The target is profilin from Pseudomonas: MSWQAYVDNNLVGTGFVSQGAILGLDGSTWASSPGLCIAPDQIKPVADGLAGILDLGELLKKGLTVNFKKYLVVSPPDSKIITGRGYGDGIVITKTKHSIIVGFHYDSMAPGKCASAVEKLADELIELGY

The starting binder is a nanobody, numbered sequentially along its chain: QVQLQESGGGLVQSGGSLRLSCAASRNGSILQGAGWYRQAPGNQRELVASILSPGLTNYVDSVKGRFTISRDIAENTVYLQMNSLNPEDTAVYYCKGLILLGGTSNFYWGKGTQVTVSS

Here is the predicted structure of the unmutated complex.
């Protein structure tokens, strides 16, 4: 099973995630849906914030740029999952022990179900030691 | 209904080897990853080794260099090769598989297989 198969089957294949990605904690892309371009400098600060290395409060005030789009962070500062609201879509970001999992959803999709699919994959990887 | 079948347990002398197998049912299921756990009497079940892909394995320190986890994607099967066994390895070994079926992934436990290492 490749990392791309996890993106395709366990994120996008749920029907609740429009595009997804799995990245290393350094922000390097291990797998992504076609058309995504997530730069390490866009995503690594988010992972650092989730890990407690960086203050999430400043990230929440500024918002994030991921895939060259801006998202207003709408999740609480203490959340293990960062959710953001963009124009026409939303983003969900969490980390595992060794990876970052990102899911996007259109406005027409259920944001809670996207977050659940991202969380579920993260929990499955964590259970197996990743 | 998806089932995991362990095999390969048994009695072996200290220093010996065993190979455990964990096979998932074939009716449209995909074994996406697995972990081998073990439980000695009176202890909690503990992770021993896990695999997500041939290059993504994880081992607890007590088995590093002695145990090797591997998978055969075509056979929906995960293996645990156990070398240089010692009495401390005596336990029931369980396979926990992450199985994708019908667009949904879930974990399933096998029934367990006994490994006994005599001194």
């Amino acid at each position: 099973m490749s990392w791309q198969a996890y993106v395709d089957n366990n994120l996008v294949g749920t029907g609740f995630v429009s595009q997804g990605a799995i990245l290393g904690l350094d922000g390097s892309t291990w797998a992504s849906s076609p058309g995504l371009c997530i730069a390490p400098d866009q995503i690594k600060p988010v992972a650092d914030g989730l890990a407690g290395i960086l203050d999430l409060g400043e990230l929440l005030k500024k918002g994030l740029t991921v895939n060259f789009k801006k998202y207003l962070v709408v999740s609480p500062p203490d959340s293990k999952i960062i959710t953001g609201r963009g124009y026409g879509d939303g983003i969900v970001i969490t980390k595992t022990k060794h990876s970052i999992i990102v899911g996007f959803h259109y406005d027409s999709m259920a944001p809670g179900k996207c977050a659940s699919a991202v969380e579920k994959l993260a929990d499955e990887l964590i259970e197996l030691g990743y | 209904q998806v089932q995991l079948q362990e095999s390969g347990g048994g009695l072996v002398q200290s220093g010996g080897s065993l190979r455990l197998s964990c096979a998932a049912s074939r009716n449209g299921s995909i074994l996406q990853g697995a972990g081998w756990y073990r439980q000695a009497p009176g202890n909690q079940r503990e992770l021993v080794a896990s695999i997500l892909s041939p290059g993504l394995t994880n081992y607890v320190d007590s088995v590093k260099g002695r145990f090797t986890i591997s998978r055969d994607i075509a056979e929906n099967t995960v293996y645990l090769q156990m070398n240089s066994l010692n009495p401390e390895d005596t336990a029931v070994y369980y396979c926990k598989g992450l199985i994708l079926l019908g667009g949904t992934s879930n974990f399933y436990w096998g029934k367990g297989t006994q490994v006994t290492v005599s001194s």

Every structure and outcome described here is a computational prediction, and nothing about binding has been measured.

## Round 1: positions 52 and 58

The starting nanobody, our first template, receives p.Leu52Phe and p.Asn58Trp in CDR2. Leu52 packs against target Leu125, Leu128 and Tyr130 and makes a backbone hydrogen bond to target Tyr6, while Asn58 grazes target Leu128, Gly129 and Tyr130.

The variant ranks far lower and is dropped. It docks differently, with Phe52 against target Leu72, Arg85 and Gly86, and Trp58 against target Val74. The original site may lack room for one or both aromatic rings.

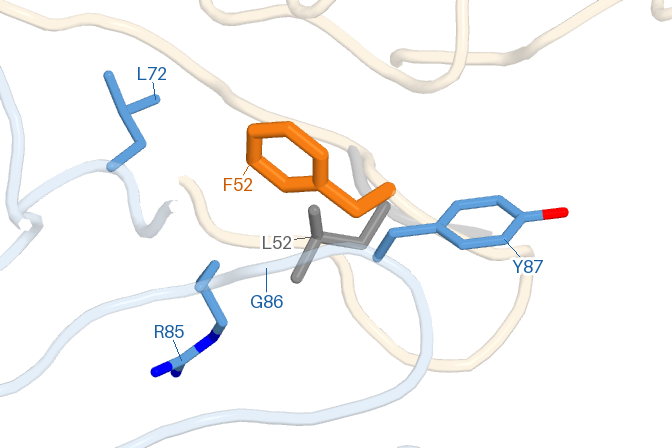
p.Leu52Phe near target Leu72, Arg85, Gly86 and Tyr87, with the old binder laid onto the new pose (old side chain gray, new orange, target blue). In every panel, a dashed line is a polar contact in that particular model; the text follows the consensus of the predictions, so the two can differ.

## Round 2: positions 52 and 98

Here p.Leu52Phe is paired with p.Leu98Val. Leu52 sits against the target's Leu125, Leu128 and Tyr130, and Leu98, in CDR3, rests on target Glu124.

This pair also ranks far below the template, and no reliable pose emerges. Phenylalanine at 52 is common to both rounds and so is suspect, but the shorter valine could also lose its reach to Glu124.

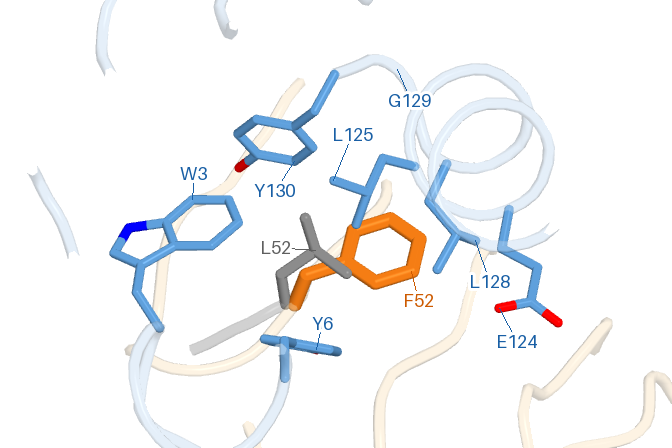
p.Leu52Phe modelled onto the earlier pose, among target Trp3, Tyr6, Glu124, Leu125, Leu128, Gly129 and Tyr130.

## Round 3: positions 53 and 56

Both p.Ser53Trp and p.Leu56Val lie in CDR2. Ser53 only brushes target Met1. Leu56 lies against target Trp3 and Tyr130, with a backbone hydrogen bond to the latter.

The design ranks higher and becomes the template, carrying both substitutions forward. Trp53 packs against target Tyr6 and hydrogen-bonds to it through the backbone. Val56 keeps both aromatic neighbours but not the hydrogen bond. The binder also loses Gln32's contact with target Met1 and Thr57's backbone bond to target Tyr130. Added nonpolar contact at 53 plausibly outweighs these losses, although neither substitution can be credited alone.

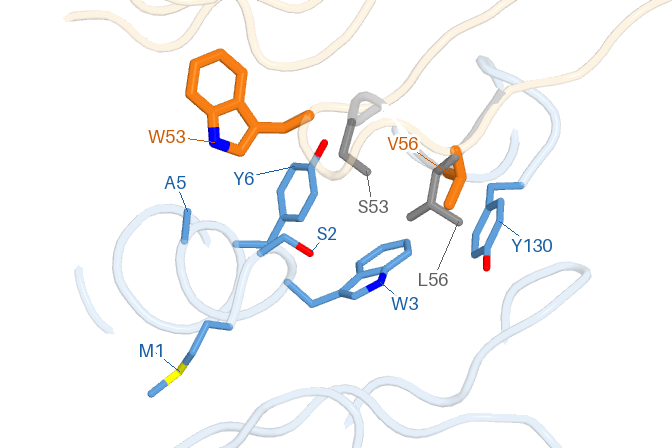
p.Ser53Trp and p.Leu56Val with target Met1, Ser2, Trp3, Ala5, Tyr6 and Tyr130.

## Round 4: position 107

In CDR3, p.Phe107Trp enlarges a ring that lies across Glu124, Glu127 and Leu128 of the target's C-terminal helix.

The ranking falls far lower, so Phe107 stays. The variant cannot be placed with confidence. Phenylalanine appears to fit this helical face closely, and the wider indole may not settle into the same space.

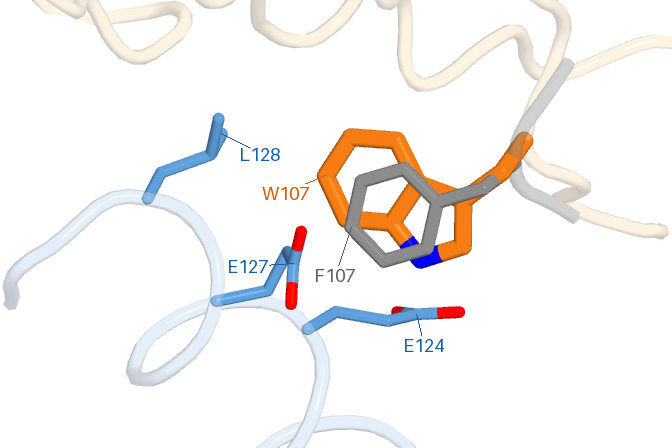
p.Phe107Trp beside target Glu124, Glu127 and Leu128.

## Round 5: position 100

The substitution p.Leu100Val shortens a CDR3 side chain that leans on target Asn9.

It ranks far lower and is set aside, with no dependable pose. Valine may fall short of Asn9, or its branching next to the backbone may reshape the loop. One lost contact hardly explains so large a drop.

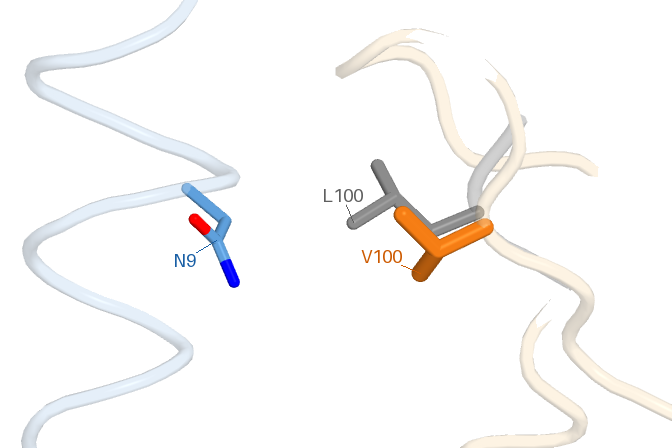
p.Leu100Val next to target Asn9, with the variant laid onto the earlier pose.

## Round 6: position 51

With p.Ile51Pro, the change falls on a CDR2 residue that only skims target Leu128.

The template is kept, as the variant ranks far lower and has no convincing pose. Proline removes a backbone NH and restricts the chain. That probably disturbs the flanking Ser50 and Leu52, both of which engage target Leu128.

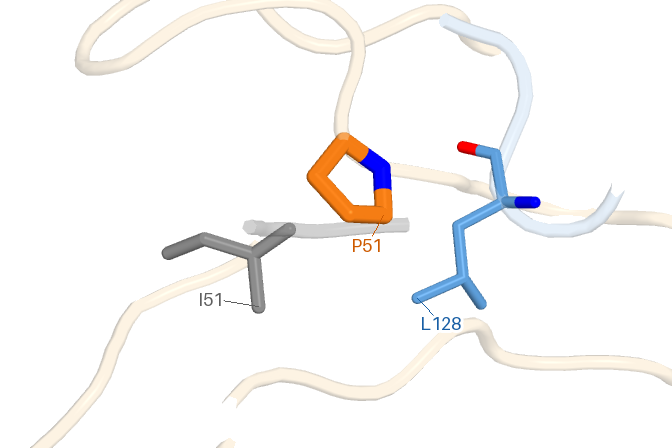
p.Ile51Pro near target Leu128, superposed on the earlier pose.

## Round 7: positions 33 and 54

This round combines p.Gly33Arg in CDR1 with p.Pro54Val in CDR2. Gly33 makes slight contact with target Leu128, and Pro54 nestles against target Ser2, Trp3 and Tyr6.

Together they rank far lower, and neither is retained. The docking is uncertain. A long, charged arginine could crowd the nonpolar surface around Leu128, while losing proline could loosen the CDR2 turn, and either might suffice.

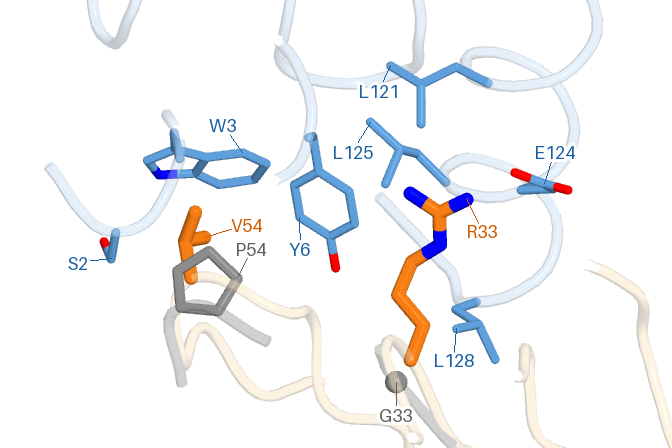
p.Gly33Arg and p.Pro54Val on the earlier pose, with target Ser2, Trp3, Tyr6, Leu121, Glu124, Leu125 and Leu128.

## Round 8: position 32

In CDR1, p.Gln32Asn keeps the amide but removes one methylene. Gln32 packs against target Tyr6, makes a backbone hydrogen bond to it, and also hydrogen-bonds to target Asn10.

The result ranks far lower, and Gln32 stays. Asn32 preserves both Tyr6 contacts but loses the bond to Asn10, presumably because it is too short. Elsewhere, binder Tyr37 gains a hydrogen bond to the backbone of target Glu127, and binder Trp53 picks up target Ser2, evidently without compensating.

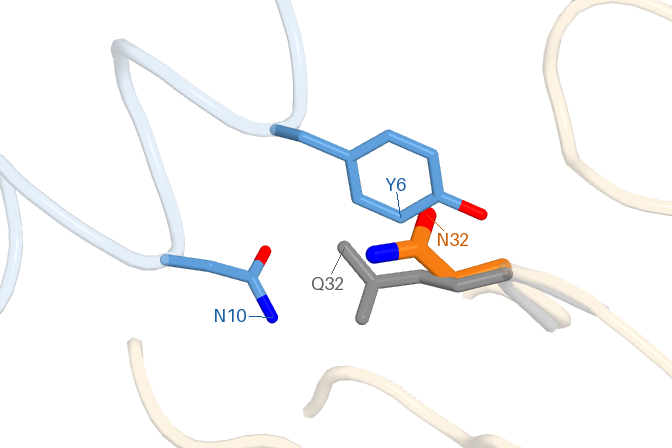
p.Gln32Asn with target Tyr6 and Asn10.

## Round 9: positions 53 and 104

Here p.Trp53Ser restores the original serine, alongside p.Thr104Val in CDR3. Trp53 has its packing and backbone bond with target Tyr6, whereas Thr104 is only marginally in touch with target Lys120.

The combination ranks far lower and is discarded, having no well-defined pose. This fits a need for nonpolar bulk at 53. However, the starting design docks with serine there, so the loss of Thr104's hydroxyl may also matter.

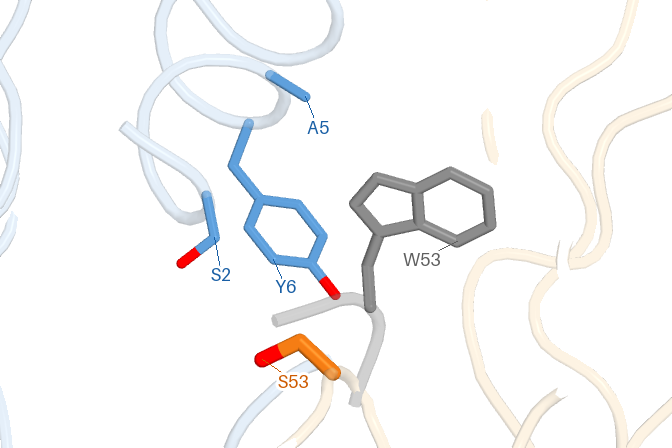
p.Trp53Ser laid onto the earlier pose, near target Ser2, Ala5 and Tyr6.

## Round 10: position 105

The substitution p.Ser105Gln lengthens a polar CDR3 residue. Ser105 hydrogen-bonds to target Asn10 and Glu124, and makes a backbone bond to target Lys120, bridging two helices.

Glutamine ranks far lower, leaving the template as it is. No trustworthy pose is found. An amide can make hydrogen bonds, but this one probably extends too far to use the serine's partners.

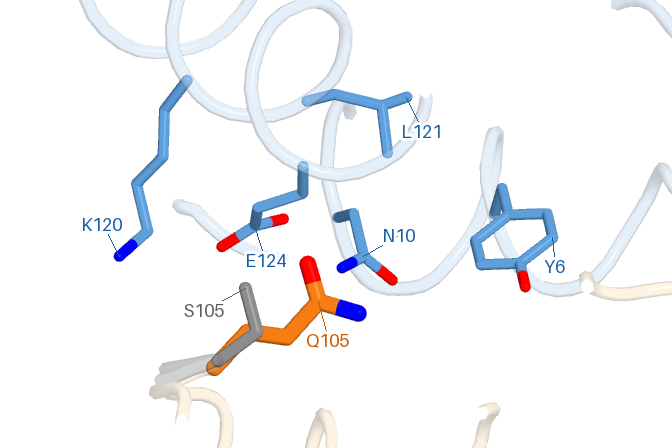
p.Ser105Gln on the earlier pose, among target Tyr6, Asn10, Lys120, Leu121 and Glu124.

## Round 11: position 34

In CDR1, p.Ala34Thr adds a methyl and a hydroxyl to a residue at the fringe of target Leu128.

The variant ranks about level with the template and is not carried forward. Thr34 touches Leu128 just as lightly, and binder Tyr37 gains a hydrogen bond to the backbone of target Glu127. There seems to be room for threonine, but little for it to do.

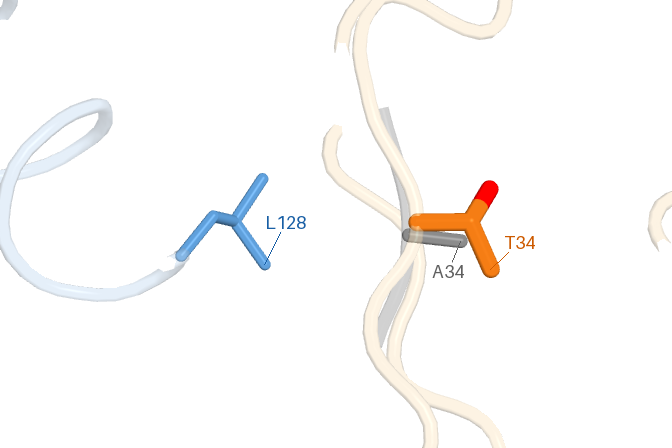
p.Ala34Thr beside target Leu128.

## Round 12: positions 33 and 98

Next come p.Gly33Thr and p.Leu98Ile. Gly33 just meets target Leu128, and Leu98 lies against target Glu124.

Ranking far lower, the pair is dropped, and its pose is unresolved. Position 33 may need glycine's small size or flexibility, and position 98 may dislike branching next to the backbone. Both ideas agree with rounds 2 and 7, but neither position is tested alone.

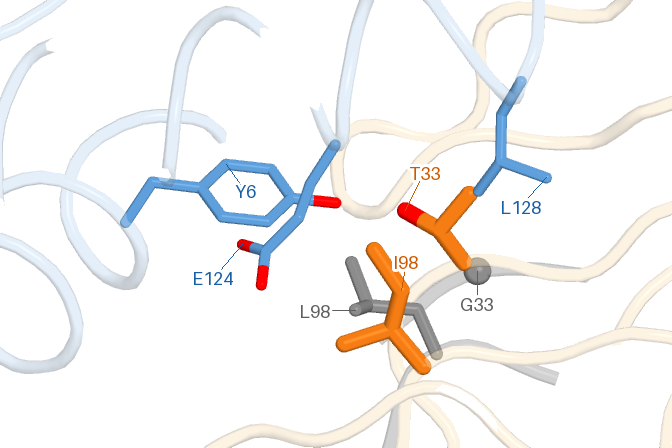
p.Gly33Thr and p.Leu98Ile superposed on the earlier pose, with target Tyr6, Glu124 and Leu128.

## Round 13: position 105

With p.Ser105Ala, the binder gives up the hydroxyl of the serine that links target Asn10, Lys120 and Glu124.

Alanine ranks far lower, so the serine remains. The prediction settles on no clear pose. Since a small nonpolar residue and a longer polar one both fare poorly, the site appears to need a hydrogen-bonding group at serine's short reach.

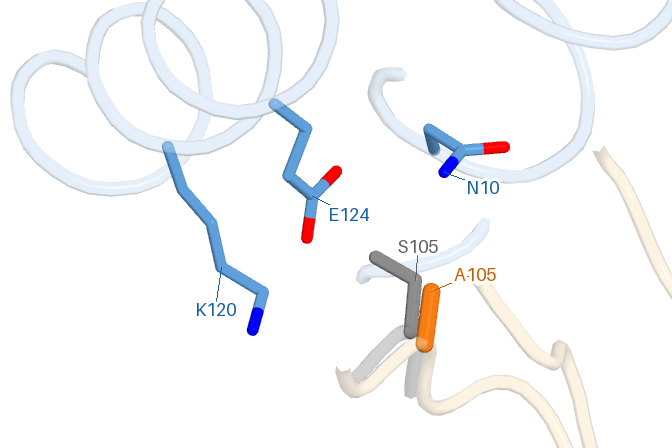
p.Ser105Ala on the earlier pose, with target Asn10, Lys120 and Glu124.

## Round 14: position 106

In CDR3, p.Asn106Tyr replaces a residue that makes only glancing contact with target Lys120 and Glu124.

This variant ranks far lower, lacks a credible pose and is not kept. Such light contacts do not explain the drop. Asn106 may instead help shape the loop that presents the binder's Ser105 and Phe107.

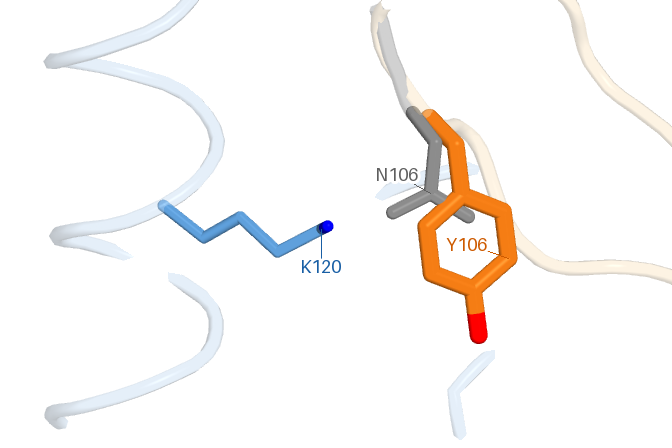
p.Asn106Tyr near target Lys120, laid onto the earlier pose.

## Round 15: position 53

The substitution p.Trp53Leu puts a smaller, aliphatic side chain in place of the tryptophan that packs on and makes a backbone bond to target Tyr6.

It ranks higher and becomes the template. Leu53 lacks the hydrogen bond but packs against target Met1, Ser2, Trp3 and Tyr6. Binder Gln32 regains target Met1, and framework Ile73 now reaches it too. Meanwhile, binder Leu52 loses target Trp3, and binder Pro54 loses target Trp3 and Tyr6. Leucine seems to let the target's N-terminus settle more closely around this position than the rigid indole does.

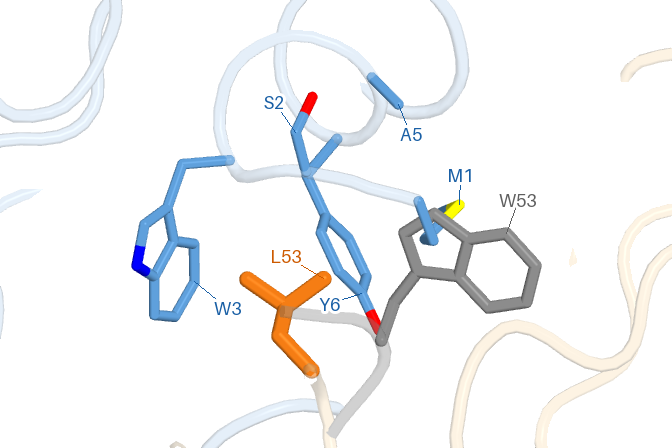
p.Trp53Leu among target Met1, Ser2, Trp3, Ala5 and Tyr6.

## What the target asks of a binder

The best design carries p.Ser53Leu and p.Leu56Val, ranks higher than the start, and has a confidently predicted interface: QVQLQESGGGLVQSGGSLRLSCAASRNGSILQGAGWYRQAPGNQRELVASILLPGVTNYVDSVKGRFTISRDIAENTVYLQMNSLNPEDTAVYYCKGLILLGGTSNFYWGKGTQVTVSS

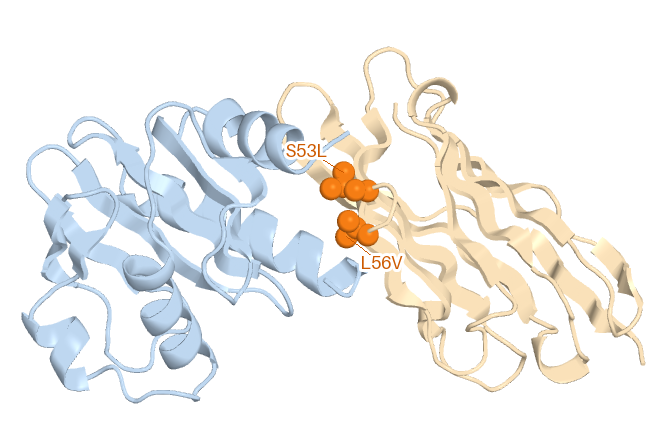
The final complex, with the target pale blue, the binder pale orange, and side chains that differ from the start as orange spheres.

The predictions favor a binder that spans profilin's N- and C-terminal helices, with moderately sized nonpolar side chains in CDR2. Binder Leu52 covers target Leu125, Leu128 and Tyr130, and Val56 meets target Trp3 and Tyr130. At binder position 53, leucine suits the target's N-terminus better than tryptophan. In CDR3, Phe107 and Leu98 lie along the target's C-terminal helix, and Leu100 reaches target Asn9.

Polar contacts appear to depend on length: the models favor glutamine at binder position 32 for target Asn10, and serine at 105 for target Asn10 and Glu124. Binder Tyr37 and Lys96 hold target Glu127 by a hydrogen bond and a salt bridge, while Ser50 and Asn58 bond to the backbone of target Leu128 and Gly129. None of these four is tested alone.

The predictions argue against shortening binder residues 32 or 100, replacing Ser105, enlarging 106 or 107, or putting proline at 51. Phenylalanine at 52 and changes at 33, 54, 58, 98 and 104 are disfavored less certainly, since they occur only in pairs. Light contact with the target is a poor guide to whether a position is free to change: Ala34 tolerates its substitution, but Ile51 and Asn106 do not.